Interviewer: The target is a bacterial cytotoxin: MKIVRTDAFKKDFEKLPKTIQEKFEKKIILFISNIKHPSLRVKKMKGHKNRWEASIDMFYRFTFEIHQDFYLFRRIGPHDDVLKRL

The starting nanobody, numbered sequentially, is: QVQLQESGGGLVQAGGSLRLSCAASAALSSFDAIGWYRQAPGKERAAAAAADSSGATYAADSVKGRFTISRDNAKNTVYLQMNSLKPEDTAVYYCAAERRRNPDLDYWGQGTQVTVSS

Backbone model:
Amino acid sequence: MKIVRTDAFKKDFEKLPKTIQEKFEKKIILFISNIKHPSLRVKKMKGHKNRWEASIDMFYRFTFEIHQDFYLFRRIGPHDDVLKRL
Amino acid sequence: QVQLQESGGGLVQAGGSLRLSCAASAALSSFDAIGWYRQAPGKERAAAAAADSSGATYAADSVKGRFTISRDNAKNTVYLQMNSLKPEDTAVYYCAAERRRNPDLDYWGQGTQVTVSS
């Protein structure tokens, strides 16, 4: 499965603290190998047909879509901000 | 097993300030992240502010510039300084943490009520 990032995601990522960027890179390895791993806390977002969230840690999240051949990463940032910007 | 205990909540007028404390039963360096969630009436629990093990801090846009997180490593305590409080800040505030060695486990305090009157 490929990963595609939106322009919004790329801009969000650049604003993250360096330590959070590093945590994300480690989490992406886990995401690719086992999207159901409990530490990712993957959950479908209420009120949306194809919107999912996953955790970097307790305070940072990213949102994505699931497609047949790829994941589309949409937003990344603090939990409250990500939920508002989908 | 980690225990987190909040204190410092209460009733305050809009524009006022409060400082919340979270005493941890383990060294703050053992947490990958520690900070504050809040839950307003009828809403889902959401992250407000936090710090990581490197000392970097972050805050939700709704509280940026008003809330400041700090720590006292000698007391294993994290503080949330809340200034310019608004009625919208009324919530139960929870201390929450994630251990570096076991990121699958989340630790939560019992919560402290903050009520901001207009």

Designer: Every structure and binding effect here is computed, not measured.

Interviewer: What does D52W do in the binder's CDR2?

Designer: Asp52 has no reliable contacts, since the starting design has no settled pose. The mutant ranks lower and remains unsettled, so we keep the starting design.

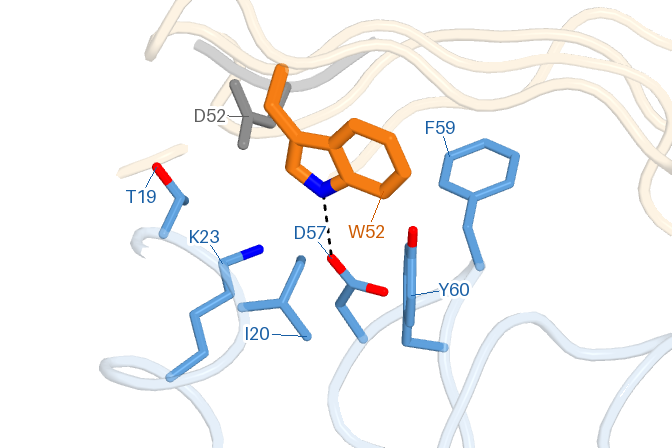
D52W near target Thr19, Ile20, Phe59 and Tyr60, with the old side chain gray, the new orange and the target blue. Only one of the repeated predictions is pictured each time, with dashes for its possible hydrogen bonds; the text follows the consensus of the predictions, so the two can differ.

Interviewer: And D52W together with D106Q in CDR3?

Designer: Neither aspartate has a defined partner beforehand. Computed binding goes up, making this the working design. Trp52 lies against target Thr19, Ile20, Phe59 and Tyr60 and hydrogen-bonds to Asp57, while Gln106 meets target Arg41 and Met58. D106Q makes the difference once Trp52 is present, perhaps because a neutral side chain sits more comfortably beside methionine.

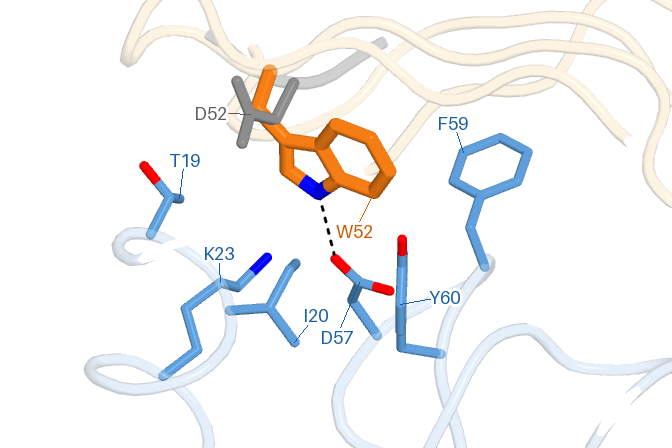
D52W beside target Thr19, Ile20, Asp57, Phe59 and Tyr60.

Interviewer: What about G35S in CDR1 with D104S in CDR3?

Designer: Gly35 grazes target Phe59. Asp104 rests on target Ser39, with a backbone hydrogen bond to Arg41. The pair ranks far lower and has no dependable pose. Ser35 might crowd the interface, but either substitution could be responsible.

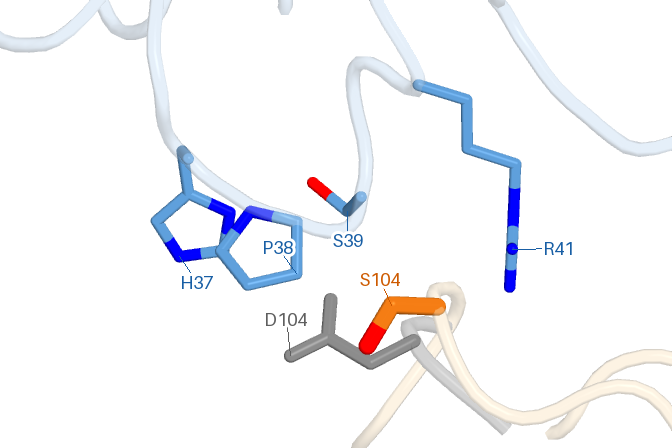
D104S overlaid on the earlier pose, near target Ser39 and Arg41.

Interviewer: How does D32I fare in CDR1?

Designer: Asp32 forms a salt bridge with target Lys23, though it also sits near the like-charged Asp57. Computed binding drops sharply, and the pose becomes uncertain. Isoleucine probably suits these charged neighbors poorly because its side chain offers no polar interaction.

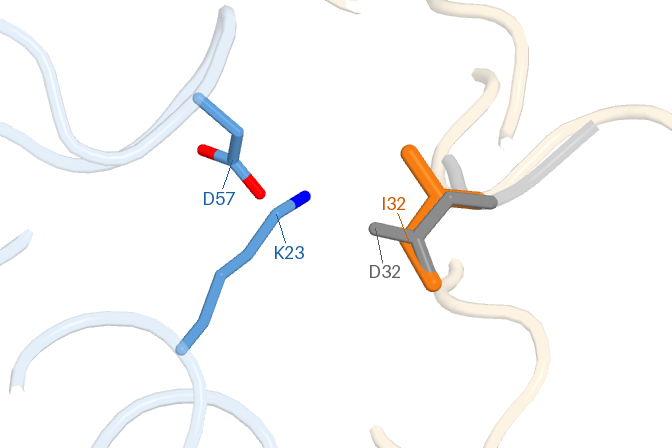
D32I near target Lys23 and Asp57.

Interviewer: And A50M in CDR2?

Designer: Ala50 sits against target Phe59. The mutant is far inferior by the score, with no clear placement. Methionine often pairs well with aromatic rings, so the likely trouble is lack of room.

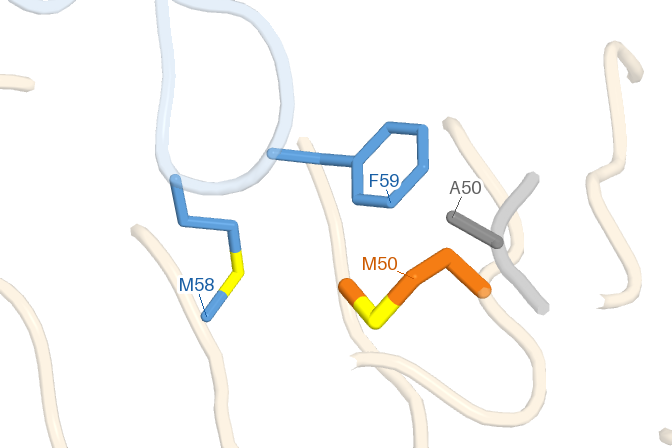
A50M near target Met58 and Phe59.

Interviewer: What happens with S54E in the same loop?

Designer: Ser54 touches target Thr19 and hydrogen-bonds to it. The substitution is predicted to be strongly deleterious, leaving no reliable pose. A long, charged glutamate presumably cannot reproduce that short-range bond.

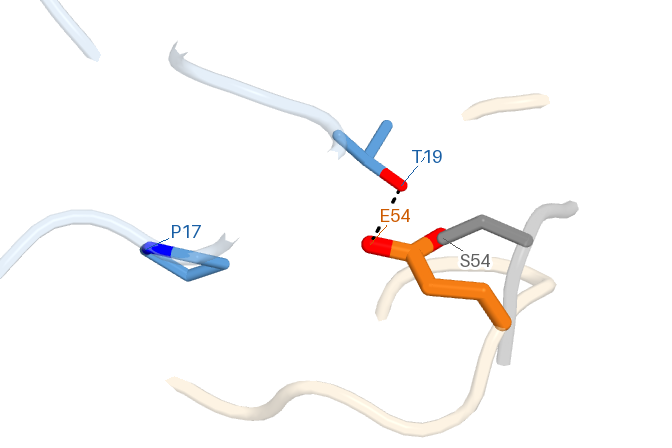
S54E near target Pro17 and Thr19.

Interviewer: And Y58Q, also in CDR2?

Designer: The binder's Tyr58 lies against target Tyr60 and Pro78. This mutant is predicted to bind more weakly, and its placement is uncertain. Glutamine probably misses the flat surface that a ring presents to proline and tyrosine.

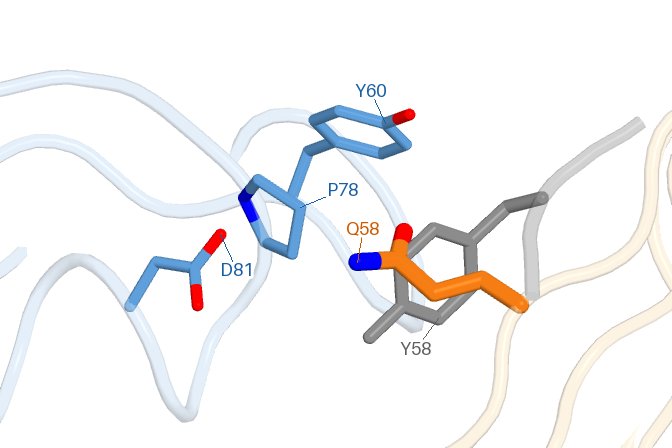
Y58Q near target Tyr60, Pro78 and Asp81.

Interviewer: What does E98K do in CDR3?

Designer: Glu98 contacts target Asp57 and Met58 and hydrogen-bonds to the Met58 backbone. Computed binding goes down steeply, with no settled pose. Lysine might seem a natural partner for Asp57, but its side chain cannot accept a hydrogen bond, which may matter more.

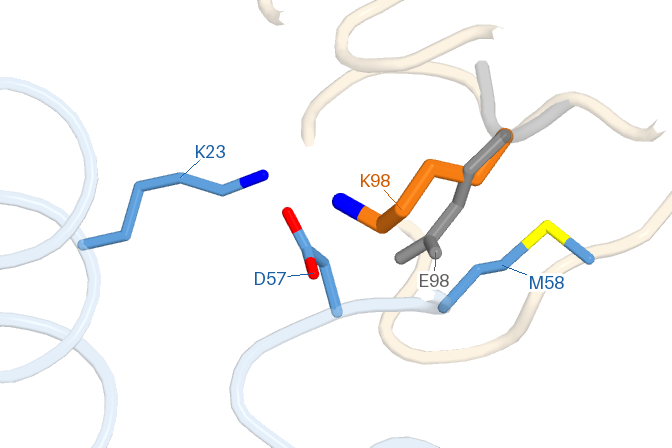
E98K overlaid on the earlier pose, near target Lys23, Asp57 and Met58.

Interviewer: How about S54W with A97I in CDR3?

Designer: Ser54 has its bond to target Thr19, and Ala97 just brushes target Met58. The mutant ranks much lower and cannot be placed reliably. Both substitutions add bulk. Losing the serine would fit the S54E result, but Ile97 may contribute too.

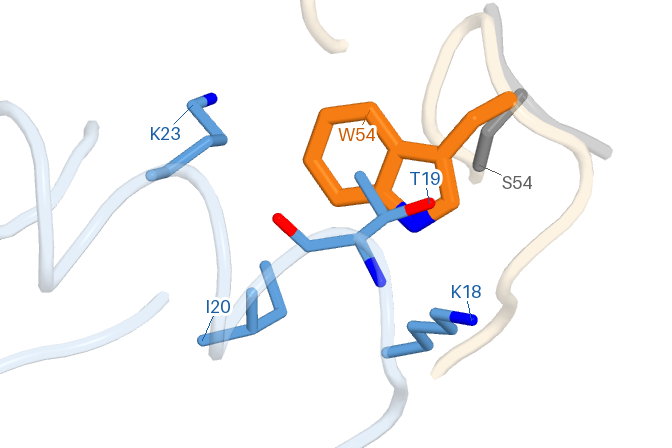
S54W overlaid on the earlier pose, near target Lys18, Thr19, Ile20 and Lys23.

Interviewer: And A56L in CDR2?

Designer: Ala56 only skims target Pro17 and Thr19. This one is superior by the score and becomes the working design. Leu56 reaches target Pro17 and Ile20, apparently covering a nonpolar patch that alanine leaves exposed.

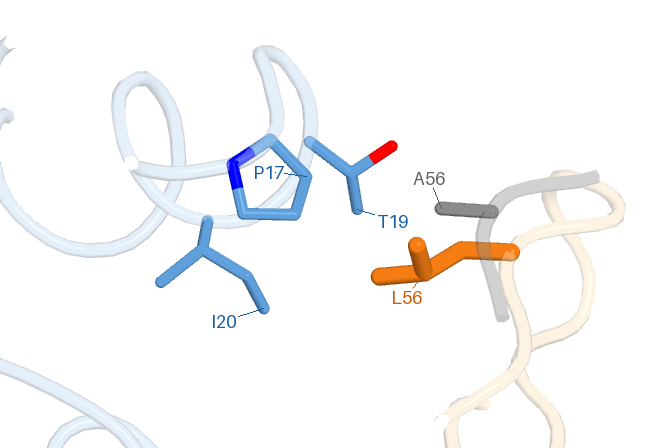
A56L beside target Pro17, Thr19 and Ile20.

Interviewer: What about L56V with D104E?

Designer: Leu56 covers target Pro17 and Ile20, and the Asp104 backbone bonds to target Arg41. The pair is predicted to be about neutral, so the working design stands. Val56 keeps Pro17 but loses Ile20, while Glu104 retains the backbone bond and touches target Pro38 and Ser39. A small loss and gain may cancel, or neither may matter much.

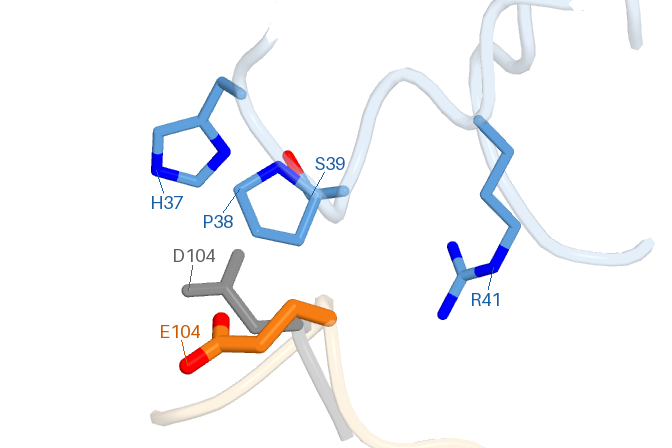
D104E beside target His37, Pro38, Ser39 and Arg41.

Interviewer: And E98V?

Designer: Glu98 still bonds to the target's Met58 backbone, close to the negative Asp57. The mutant is predicted to bind far more weakly and lacks a trustworthy pose. Valine and lysine both remove the charge repulsion, yet neither accepts a side-chain hydrogen bond, suggesting that this bond outweighs the repulsion.

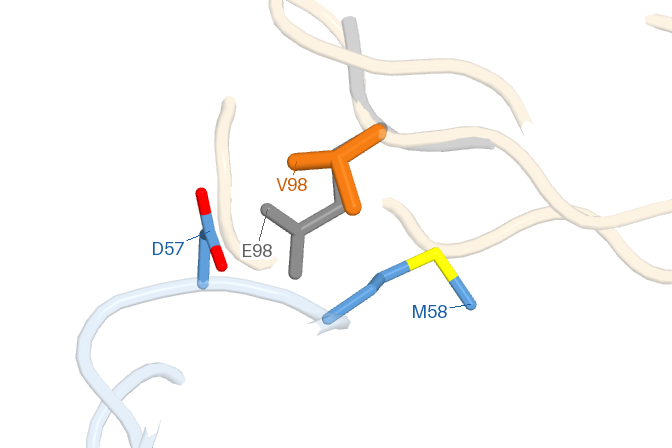
E98V overlaid on the earlier pose, near target Asp57 and Met58.

Interviewer: How do D32Y and G35A fare together?

Designer: Asp32 pairs with target Lys23, and Gly35 lightly touches target Phe59. The mutant is inferior by the score. Tyr32 lies against target Thr19, Lys23 and Asp57, hydrogen-bonding to the last, and Ala35 meets target Met58. The pose shifts, however. Binder Ala33 and Tyr37 lose their packing against Phe59 as Ala47 and Tyr58 gain it, and binder Ala96 leaves Met58. The added methyl at 35 may push the binder aside, though the substitutions are not separated.

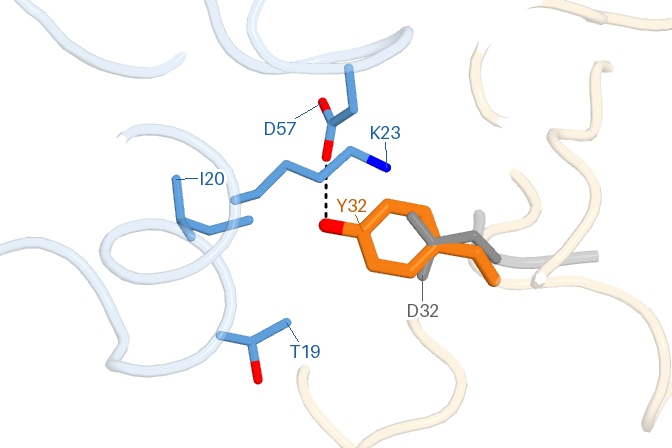
D32Y beside target Thr19, Ile20, Lys23 and Asp57.

Interviewer: And D32W with P103D in CDR3?

Designer: Asp32 has its salt bridge to target Lys23, and Pro103 grazes target Arg41. Computed binding goes up greatly, and both substitutions enter the working design. Trp32 spreads over target Thr19, Lys23 and Asp57 and hydrogen-bonds to Asp57, while Asp103 only brushes target Ser39. Unlike isoleucine, tryptophan offers a broad face and a hydrogen-bond donor. But Tyr32 makes similar contacts, so contacts alone don't explain the gain, and neither substitution can take sole credit.

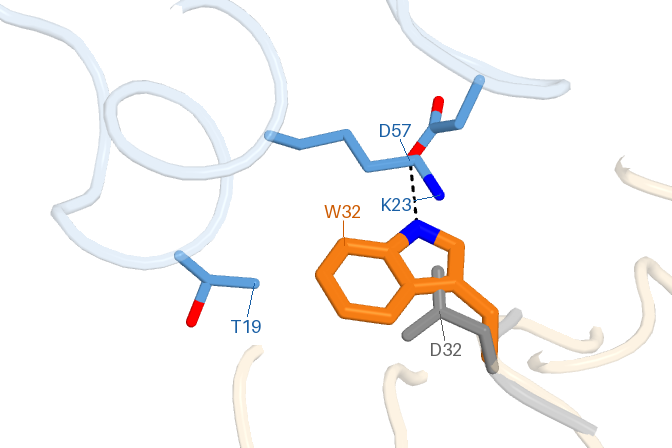
D32W beside target Thr19, Lys23 and Asp57.

Interviewer: What does A97D with D104E do?

Designer: Ala97 skims target Met58, while Asp104 touches target Ser39 and bonds through its backbone to Arg41. The pair is predicted to be highly deleterious. Asp97 finds no lasting partner, and Glu104 loses the bond and scarcely reaches Ser39. The pose shifts, bringing binder Tyr37, Ala47 and Trp52 against target Met58, Phe59 and Asp57, respectively. Since D104E is tolerated alongside L56V, I suspect the new charge near Met58.

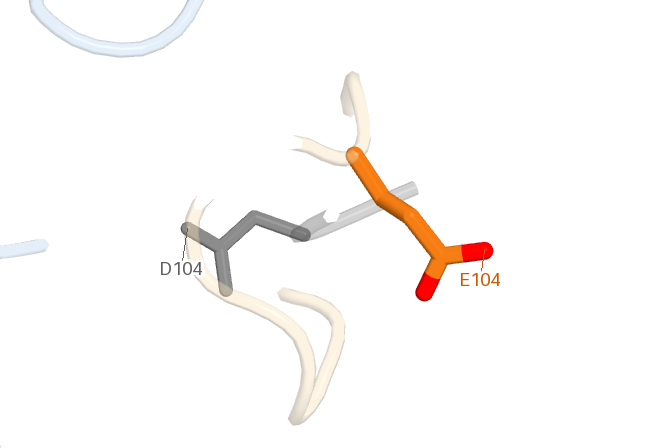
D104E, with the old binder overlaid on the new pose and no target residue close enough to draw.

Interviewer: And A33V in CDR1?

Designer: Ala33 rests on target Phe59. The mutant is predicted to bind more tightly and becomes the working design. Val33 keeps Phe59 and adds target Asp57, probably filling a small gap. Elsewhere, binder Ala47 gains Phe59, Trp52 and Leu56 settle against target Thr19, and Asp104 leaves target Ser39.

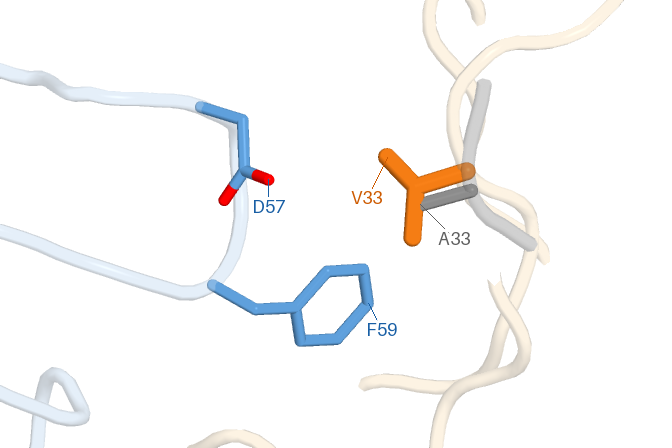
A33V beside target Asp57 and Phe59.

Interviewer: Which design comes out best overall?

Designer: That one, carrying D32W, A33V, D52W, A56L, P103D and D106Q. It ranks far above the start, with a confidently predicted interface. Its sequence is: QVQLQESGGGLVQAGGSLRLSCAASAALSSFWVIGWYRQAPGKERAAAAAAWSSGLTYAADSVKGRFTISRDNAKNTVYLQMNSLKPEDTAVYYCAAERRRNDDLQYWGQGTQVTVSS

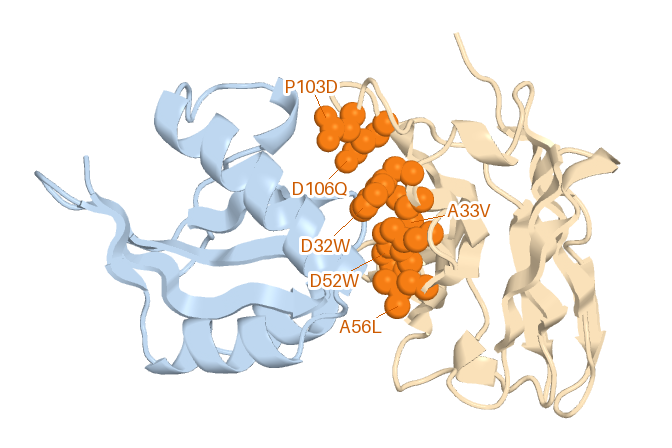
The final complex, with the target pale blue, the binder pale orange and the changed side chains as orange spheres.

Interviewer: What does this target want from a binder?

Designer: The predictions favor a close fit around the target's Asp57, Met58 and Phe59. Binder Val33, Tyr37, Ala47, Ala50 and Trp52 surround Phe59, while Ala96, Glu98, Gln106 and Trp108 meet Met58. Tryptophans at binder positions 32 and 52 combine broad packing with hydrogen bonds to Asp57, and binder Tyr37 and Glu98 bond to the Met58 backbone.

Around target Pro17, Thr19 and Ile20, they favor a small hydrogen-bonding residue at binder position 54 and a medium-sized hydrophobic one at 56. An aromatic at binder position 58 suits target Pro78. In the final model, binder Asp103 forms salt bridges with target Lys23 and Lys27, and both it and Asp104 make backbone bonds to target Arg41.

In the binder, the predictions argue against replacing Glu98 or Ser54, putting a long side chain at 50, or putting isoleucine at 32. Enlarging Gly35 or Ala97 also looks risky, though those substitutions appear only in pairs.